Client: The target is the chalcone isomerase-like protein from Ectothiorhodosinus mongolicus, possibly one domain of it. Every structure and every verdict on binding here is computed; nothing has been measured in a laboratory.
Target sequence: MITRAKKVWFAPLALMLMLSSSLGAVSMIPSNQDLVLKSSGTATWMRFVRVYDAALFAPSDARVEQVLQKDVPLSLKIEYLIGVSADNIVKAADVALARQHGPEVLDRYSTHIQRLHQSYQSTEPGDRYRLDYRPGEGISLWFNDQYLVSINDDKFARLYVGIWLGEQPLSERLRTALLNWED
Starting nanobody, with both chains numbered sequentially: QVQLVESGGGLAKPGGSLRLSCVATGTFDRILLAGWYRQAPGKDRELVAEITFDGSTNYADSVKGRFTISRDDAKNAVYLQMSDLKSEDTAVYYCNIFVGDPEIFGGAEEEYWGQGTRVTVSS

The predicted pose of the binder on its target:
């Protein structure tokens, strides 16, 4: 029965080709084209040294409560006004995360934190970051309109957005400005 | 948690002196910026004097040459020496302190205000 050996050989090849064509790429999180400017504020050092301007973008019909609950997509656009080393950007984020979360939570996400923080670059005045969040998907980071990294974990993404918008944030004054929407 | 303890206010005569003290207690890295503000009745709160962690000072024009701000980092204390007091110095004086790590930029510092200390200058 020569025909039985050929049948087995065809079945593995067909399955392999179908899987390879449909599962090839993890795309970047889609552009937040439907987002509009909601608020802006300035991060300062010692009250008067302006470090960066931040702008919060969300859907035109979103309410601030939905942003606080991370129920809608958002973008945080940051323009640095001074040079800050990548190490100091990472250190500031680590301080905020440690203020907000216990060591068990931070250890759970240590690989995600490491991937994201390895992507930070030192700034010159005028350099821009964008952090994009999509509910149920994750976050992506952009530097001067160039893609750096995505973390496809919604729980981590919510935690990381909390650096600016959560309780005990990096800056209470900036959080207040970013949540003060005109309506 | 950081707590500020203010002292040294009270009544003075014109030409007299007072020394305000503000002591920060609790867990923090260091005092980055400290200052004194004042608010007279019916007026906005205004800066009187401030001092940075590197010792640089800034004074309101109305108090230059009469007031001196200083700090003692071993005691986490900030002082305002007020000399040649005038009736227009009558106000509630507030201590304002920023604490944090001087190498971290972008809002990781924490701001604290004192409850206020009354200074009255009258004959």
């Amino acid at each position: 029965m020569i025909t039985r050996a050929k049948k087995v050989w065809f079945a593995p090849l067909a399955l392999m080709l179908m899987l390879s064509s449909s599962l090839g790429a993890v795309s970047m999180i889609p552009s937040n084209q439907d987002l509009v400017l909601k608020s802006s504020g300035t991060a300062t050092w010692m009250r008067f040294v302006r470090v960066y301007d931040a702008a919060l973008f969300a859907p035109s019909d979103a309410r601030v409560e939905q942003v606080l609950q991370k129920d809608v997509p958002l973008s945080l656009k940051i323009e640095y006004l001074i040079g800050v080393s990548a190490d100091n950007i990472v250190k500031a984020a680590d301080v905020a995360l440690a203020r907000q979360h216990g060591p068990e939570v931070l250890d759970r996400y240590s690989t995600h934190i490491q991937r994201l923080h390895q992507s930070y670059q030192s700034t010159e005045p005028g350099d821009r970051y964008r952090l994009d969040y999509r509910p149920g998907e994750g976050i992506s980071l952009w530097f001067n309109d160039q893609y750096l990294v995505s973390i496809n974990d919604d729980k981590f993404a919510r935690l990381y957005v909390g650096i600016w918008l959560g309780e005990q944030p990096l800056s209470e004054r900036l959080r207040t400005a970013l949540l003060n929407w005109e309506d | 948690q950081v707590q500020l303890v203010e002292s040294g206010g009270g009544l003075a005569k014109p030409g007299g002196s007072l020394r305000l003290s503000c002591v920060a207690t609790g867990t923090f890295d260091r005092i980055l910026l400290a200052g004194w503000y004042r608010q007279a009745p019916g007026k906005d709160r205004e800066l009187v004097a401030e001092i940075t962690f590197d010792g640089s000072t800034n004074y309101a024009d109305s108090v230059k040459g009469r007031f001196t701000i200083s700090r003692d980092d071993a005691k986490n204390a900030v002082y305002l020496q007020m000399s040649d007091l005038k009736s227009e110095d009558t106000a509630v004086y507030y201590c304002n302190i920023f604490v944090g790590d001087p190498e971290i930029f972008g809002g990781a510092e924490e701001e604290y205000w004192g409850q206020g200390t009354r200074v009255t200058v009258s004959s």

Client: The first mutant combines three CDR3 mutations, I104→V/A108→V/E109→A. What happens?

Consultant: It is predicted to destabilize the complex, so the starting design remains the reference. There, I104 lies against the target's K91 and A92 and its backbone hydrogen bonds to W45, while A108 makes a backbone H-bond to R99. The E109 side chain rests on W45 and hydrogen bonds to the backbone of M46. The mutant's placement is too uncertain for its contacts to be read. Alanine cannot replace the side-chain H-bond of E109, which may contribute, but the three mutations cannot be separated.

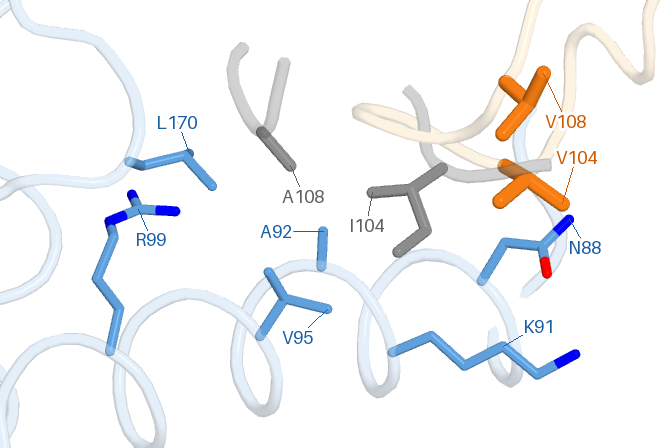
Close-up of I104→V and A108→V, with the old side chains in gray, the new ones in orange and the target's N88, K91, A92, V95, R99 and L170 in blue. Dashes in these pictures mark polar contacts in a single prediction; the description keeps to bonds found in a majority of the models.

Client: Next, L33→G in CDR1 with G107→Q in CDR3. Does a smaller residue at one site and a larger one at the other help?

Consultant: Predicted binding is weaker, and the reference stands. L33 covers the target's M46 and F48, whereas G107 only grazes T44, L170 and S171. This mutant's pose is also unreliable, so its new contacts are unknown. A plausible reason is that glycine has no side chain with which to cover M46 and F48, though G107→Q may share the blame.

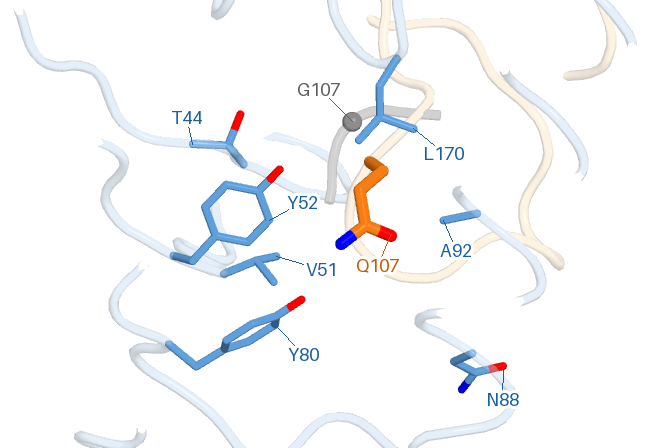
Close-up of G107→Q with the target's T44, V51, Y52, Y80, N88, A92 and L170.

Client: Now L33→F in CDR1, joined by A108→G in CDR3. How does this mutant fare?

Consultant: It is predicted to improve binding, and both mutations enter the reference. F33 now lies on the target's M46 and R47 instead of M46 and F48. The backbone H-bond of residue 108 moves from R99 to the backbone of L170. Other contacts are traded: F53 leaves W45 and the I104 backbone loses its H-bond there, but the P102 backbone gains one. The broad aromatic ring of F33 probably suits this surface, although A108→G could also be responsible.

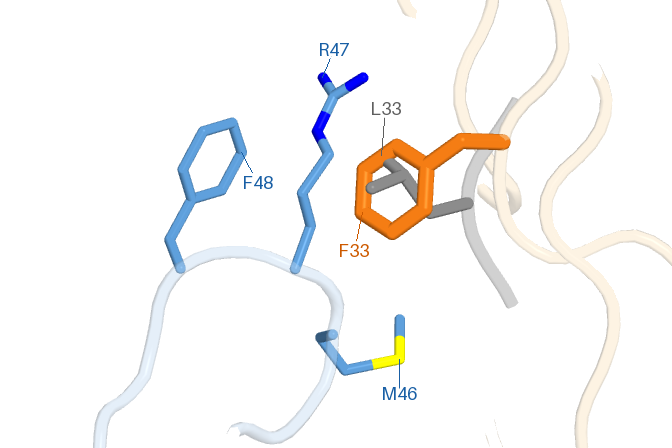
Close-up of L33→F with the target's M46, R47 and F48.

Client: F98→I in CDR3 is a single mutation. Does position 98 need its aromatic ring?

Consultant: Apparently not: predicted binding is essentially unchanged, and F98 stays in the reference. Both side chains lie against the target's R47. The mutant loses a backbone H-bond between G106 and the target's Y52, with no visible penalty. Isoleucine is probably large enough to cover the same part of R47.

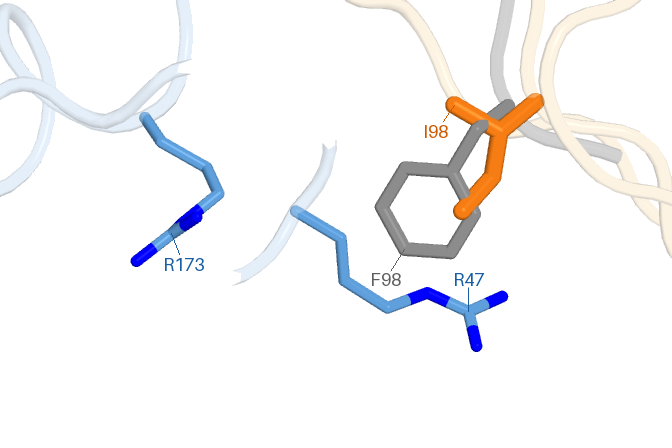
Close-up of F98→I with the target's R47 and R173.

Client: What if F98→I returns alongside two more CDR3 mutations, F105→I and E110→L?

Consultant: This mutant is predicted to stabilize the complex, and all three mutations become part of the reference. I98 now only brushes the target's R47. F105 touched W45, V51, V84 and N88; I105 keeps W45 and V51 and adds a backbone H-bond to N88. E110 sat near the target's E172, while L110 lies on R99. Removing that repulsion between like charges may help, even though D101 and E103 both lose salt bridges with K91. Which mutation matters most remains unresolved.

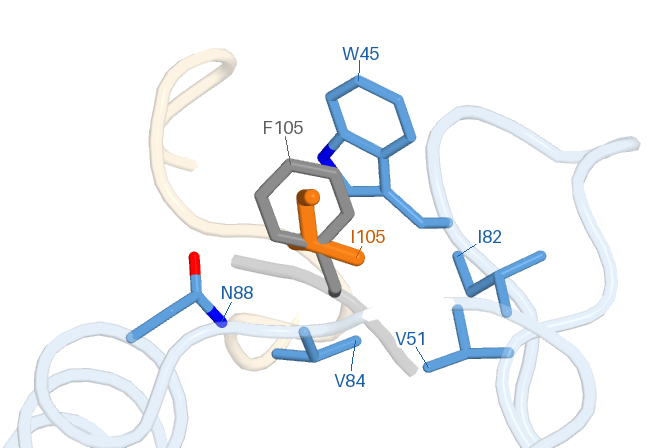
Close-up of F105→I with the target's W45, V51, I82, V84 and N88.

Client: I98→M/G106→D puts a longer side chain and a new charge into CDR3. Is either useful?

Consultant: Together they leave predicted binding about where it was, so neither is kept. M98 covers the target's R47 more fully than I98 does. G106 had only light contacts, but D106 lies on V51 and hydrogen bonds to Y52. E111 also gains a salt bridge with R47. These additions look favorable, yet the prediction does not reward them, and the contacts do not show why.

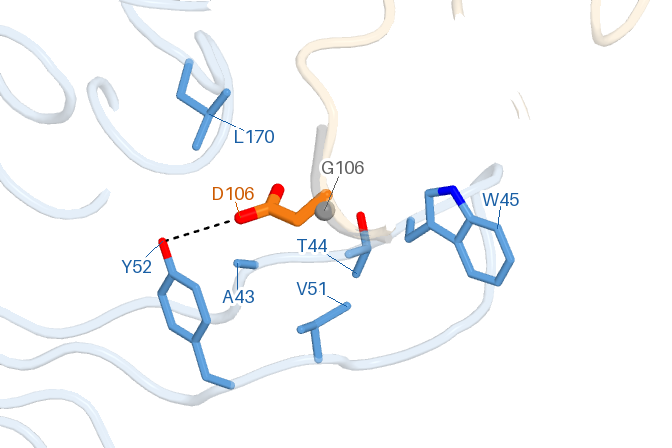
Close-up of G106→D with the target's A43, T44, W45, V51, Y52 and L170.

Client: And G108→D, alone in CDR3?

Consultant: It is predicted to impair binding, and G108 stays. In the reference, the G108 backbone hydrogen bonds to the target's R99. D108 bonds instead to the backbone of L170, and its side chain reaches S171 and E172. L110 also loses its contact with R99, and the I105 backbone loses its H-bond to N88. A likely problem is the aspartate's negative charge beside E172, which is also negative.

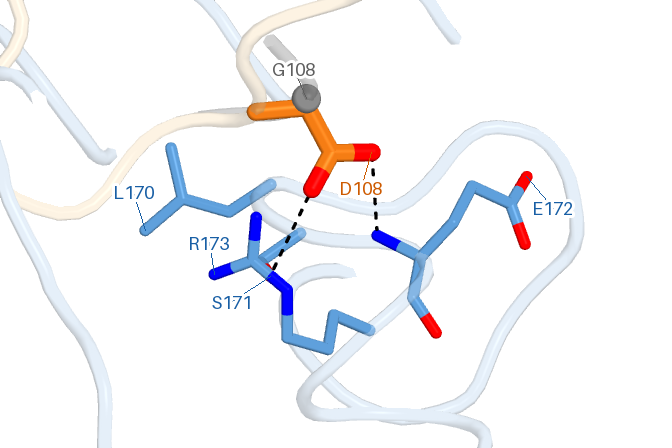
Close-up of G108→D with the target's L170, S171, E172 and R173, the old binder laid onto the new pose.

Client: The next mutant has three mutations in CDR3: I105→P/G108→A/L110→Q. What is the verdict?

Consultant: Predicted binding is weaker, and the reference does not change. P105 still touches the target's W45 and N88 but loses V51 and the backbone H-bond to N88. A108 lies on V95, without the backbone H-bond that G108 makes to R99. Q110 stays on R99 and adds H-bonds to the backbone of P169 and E172. Proline is poorly suited to backbone hydrogen bonding, which may explain part of the loss, but this mutant cannot isolate it.

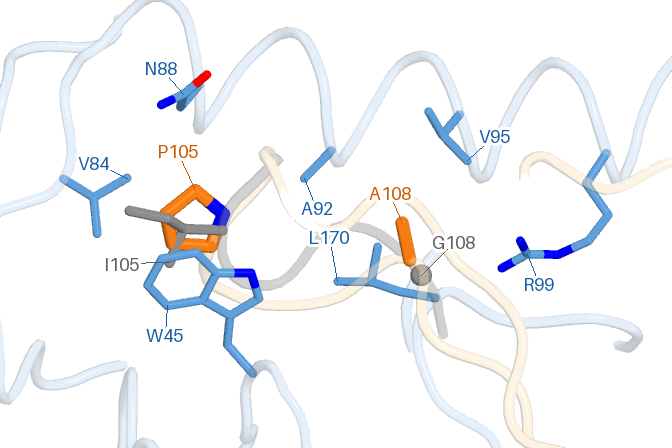
Close-up of I105→P and G108→A with the target's W45, V84, N88, A92, V95, R99 and L170.

Client: F53→V in CDR2 now comes with E103→R and G107→V in CDR3. Is that better?

Consultant: No, the combination is predicted to destabilize the complex and is set aside. F53 lies on the target's M46, while V53 hardly reaches it. Residue 103 has only a marginal contact with N88, as glutamate or as arginine. V107 gains contact with A92 and V95, but I105 loses V51. The smaller side chain at position 53 may cost useful cover over M46, though the three effects are entangled.

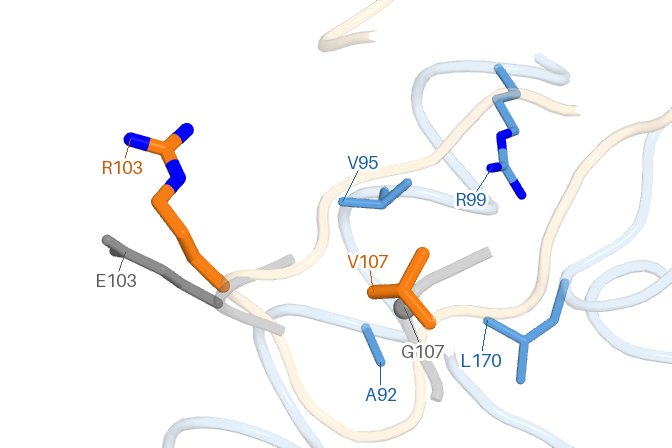
Close-up of G107→V and E103→R with the target's A92, V95, R99 and L170.

Client: Can I105→P be judged alone?

Consultant: Yes, and it is predicted to impair binding by itself, so I105 remains. P105 keeps contact with the target's W45, V51 and N88, so the surface is still covered. What disappears is the backbone H-bond from residue 105 to N88, while the P102 backbone gains one to W45. The lost bond is a reasonable explanation, since proline is a poor partner for backbone hydrogen bonding.

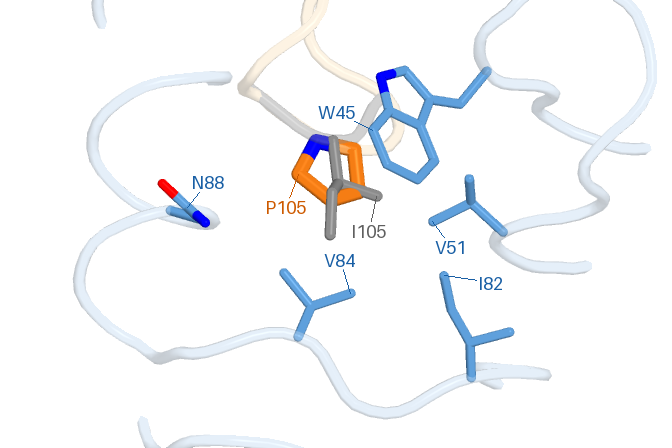
Close-up of I105→P with the target's W45, V51, I82, V84 and N88.

Client: L110→V trims one CDR3 side chain slightly. Does the reference tolerate it?

Consultant: Yes, predicted binding is much the same, but the mutation is not carried forward. V110 still lies on the target's R99, as L110 does. The G108 backbone loses its H-bond to R99 without a clear penalty. The two side chains are both hydrophobic and similar in size, which probably explains the small effect.

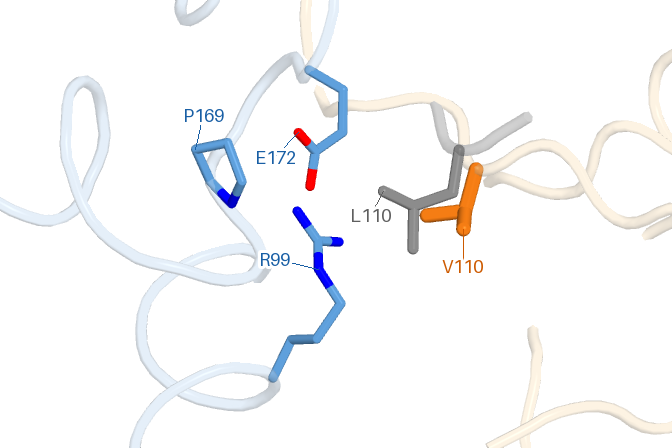
Close-up of L110→V with the target's R99, P169 and E172.

Client: L32→Q in CDR1 and G108→S in CDR3 both add polar groups. How does that mutant compare?

Consultant: Predicted binding is far weaker, and the reference stays as it is. Q32 still lies on the target's M46, as L32 does. S108 hydrogen bonds to R99 through its side chain, whereas G108 uses its backbone. New contacts even appear, including a salt bridge between E111 and R47. Polar glutamine may suit M46 less well than leucine, but the contacts do not account for so large a loss.

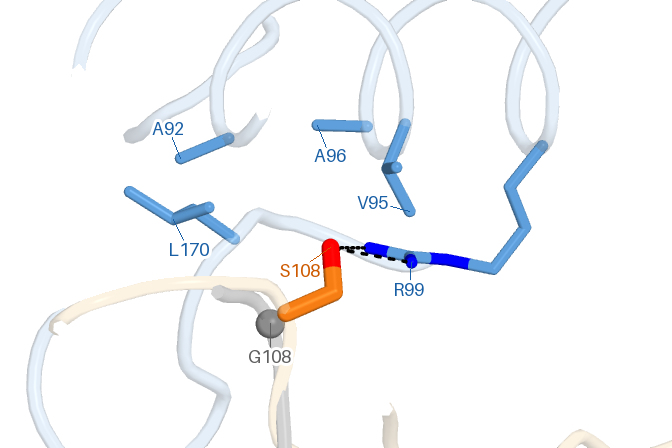
Close-up of G108→S with the target's A92, V95, A96, R99 and L170.

Client: F33→M in CDR1 and I105→L in CDR3 keep both positions hydrophobic. Is that enough?

Consultant: It is not; this mutant is predicted to destabilize the complex strongly, and neither mutation is kept. F33 touches the target's M46 and R47, but M33 touches only R47. L105 keeps W45 while losing V51 and the backbone H-bond to N88. A new salt bridge from E111 to R47 does not compensate. Methionine lacks the aromatic ring of F33, which may matter, but the shares of the two mutations are unknown.

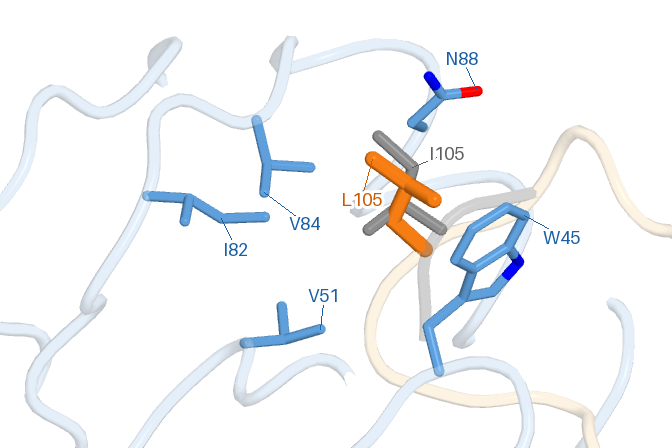
Close-up of I105→L with the target's W45, V51, I82, V84 and N88.

Client: What about N96→Y/P102→L, two larger side chains in CDR3?

Consultant: They are predicted to impair binding, so the reference is unchanged. Y96 touches the target's R47 as lightly as N96 does. P102 only skims W45 and M46, whereas L102 settles against M46. The G108 backbone loses its H-bond to R99, but the same loss accompanies L110→V with no clear penalty. The contacts therefore give no convincing reason.

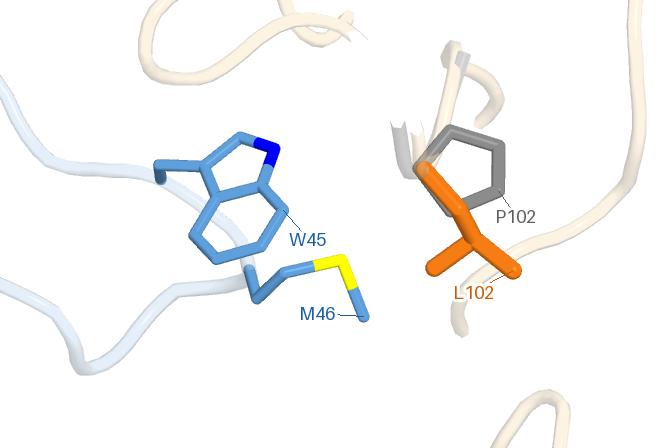
Close-up of P102→L with the target's W45 and M46.

Client: E50→W replaces a charged CDR2 residue that forms a salt bridge with the target's R47. Is that bond worth keeping?

Consultant: The mutant does better without it: predicted binding is far stronger, and W50 joins the reference. The salt bridge to R47 is gone, and W50 lies on the target's F48 instead. F33 now touches F48 as well. The likely reason is that a large aromatic side chain suits the aromatic F48 better than a charged one does.

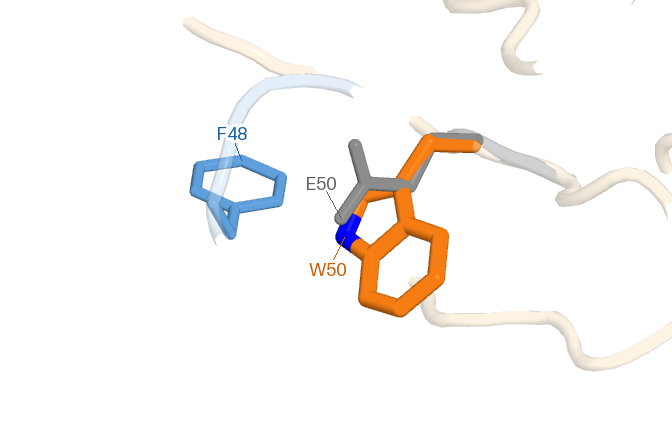
Close-up of E50→W with the target's F48, the old binder laid onto the new pose.

Client: With W50 in place, does L110→V behave as before?

Consultant: No, this time it is predicted to weaken binding greatly, and L110 is retained. L110 lies on the target's R99, but V110 barely meets it. In the earlier background valine kept that contact and made little difference. The shorter side chain probably cannot cover R99 from this pose.

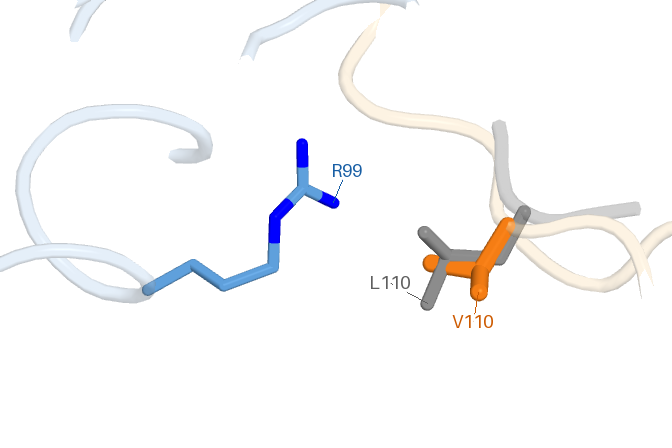
Close-up of L110→V with the target's R99.

Client: Now N96→Y/D101→I/E103→L, three CDR3 mutations that remove two acidic residues. What follows?

Consultant: Predicted binding is far weaker, and the reference is kept. All three original residues have only slight contacts: N96 with the target's R47, D101 with W45 and E103 with N88. The mutant has no dependable pose, so its contacts cannot be compared. Neither those slight contacts nor the model explains the size of the loss.

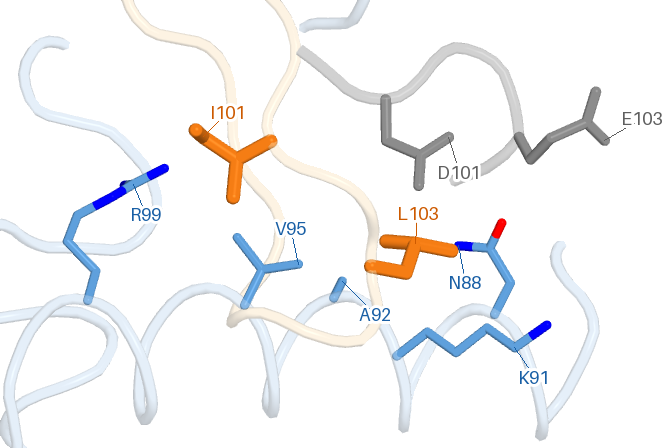
Close-up of E103→L and D101→I with the target's N88, K91, A92, V95 and R99, the variant laid onto the earlier design's pose.

Client: Which design is the overall best, and what does it contain?

Consultant: It is the reference with W50, predicted to bind far more strongly than the start. It carries L33→F/E50→W/F98→I/F105→I/A108→G/E110→L.
Final nanobody: QVQLVESGGGLAKPGGSLRLSCVATGTFDRILFAGWYRQAPGKDRELVAWITFDGSTNYADSVKGRFTISRDDAKNAVYLQMSDLKSEDTAVYYCNIIVGDPEIIGGGELEYWGQGTRVTVSS

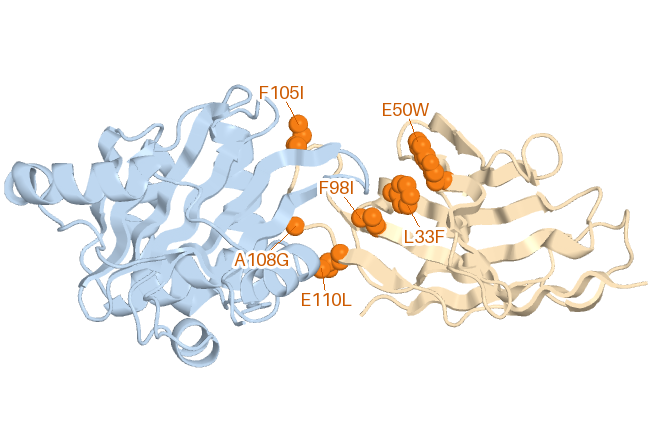
The whole final complex, with the target in pale blue, the binder in pale orange and the side chains that differ from the start as orange spheres.

Client: What does this target want from a binder?

Consultant: The predictions favor a hydrophobic, partly aromatic surface over the target's M46, R47 and F48. W50 has the clearest support, because E50→W was tested alone. F33 fits the same pattern, although every mutation at position 33 came with another. L32 and F53 also cover M46, and their replacements fared worse only in combinations.

In CDR3, I105 should touch W45 and V51 while its backbone bonds to N88. Proline there is predicted to be harmful even alone; leucine is doubtful, having been tested only with F33→M. Position 110 favors a hydrophobic side chain long enough to cover R99: leucine is the safer choice, since valine's effect depends on the background. Glycine is favored at 108, where aspartate alone impairs predicted binding and alanine, valine and serine appear only in weaker combinations. Position 98 is more tolerant, as phenylalanine and isoleucine perform alike when exchanged alone.

The predictions also advise against placing negative charge near E172, and against judging a mutation by its number of contacts. Several mutants gain H-bonds or salt bridges without any predicted improvement, and the best single mutation gives up a salt bridge.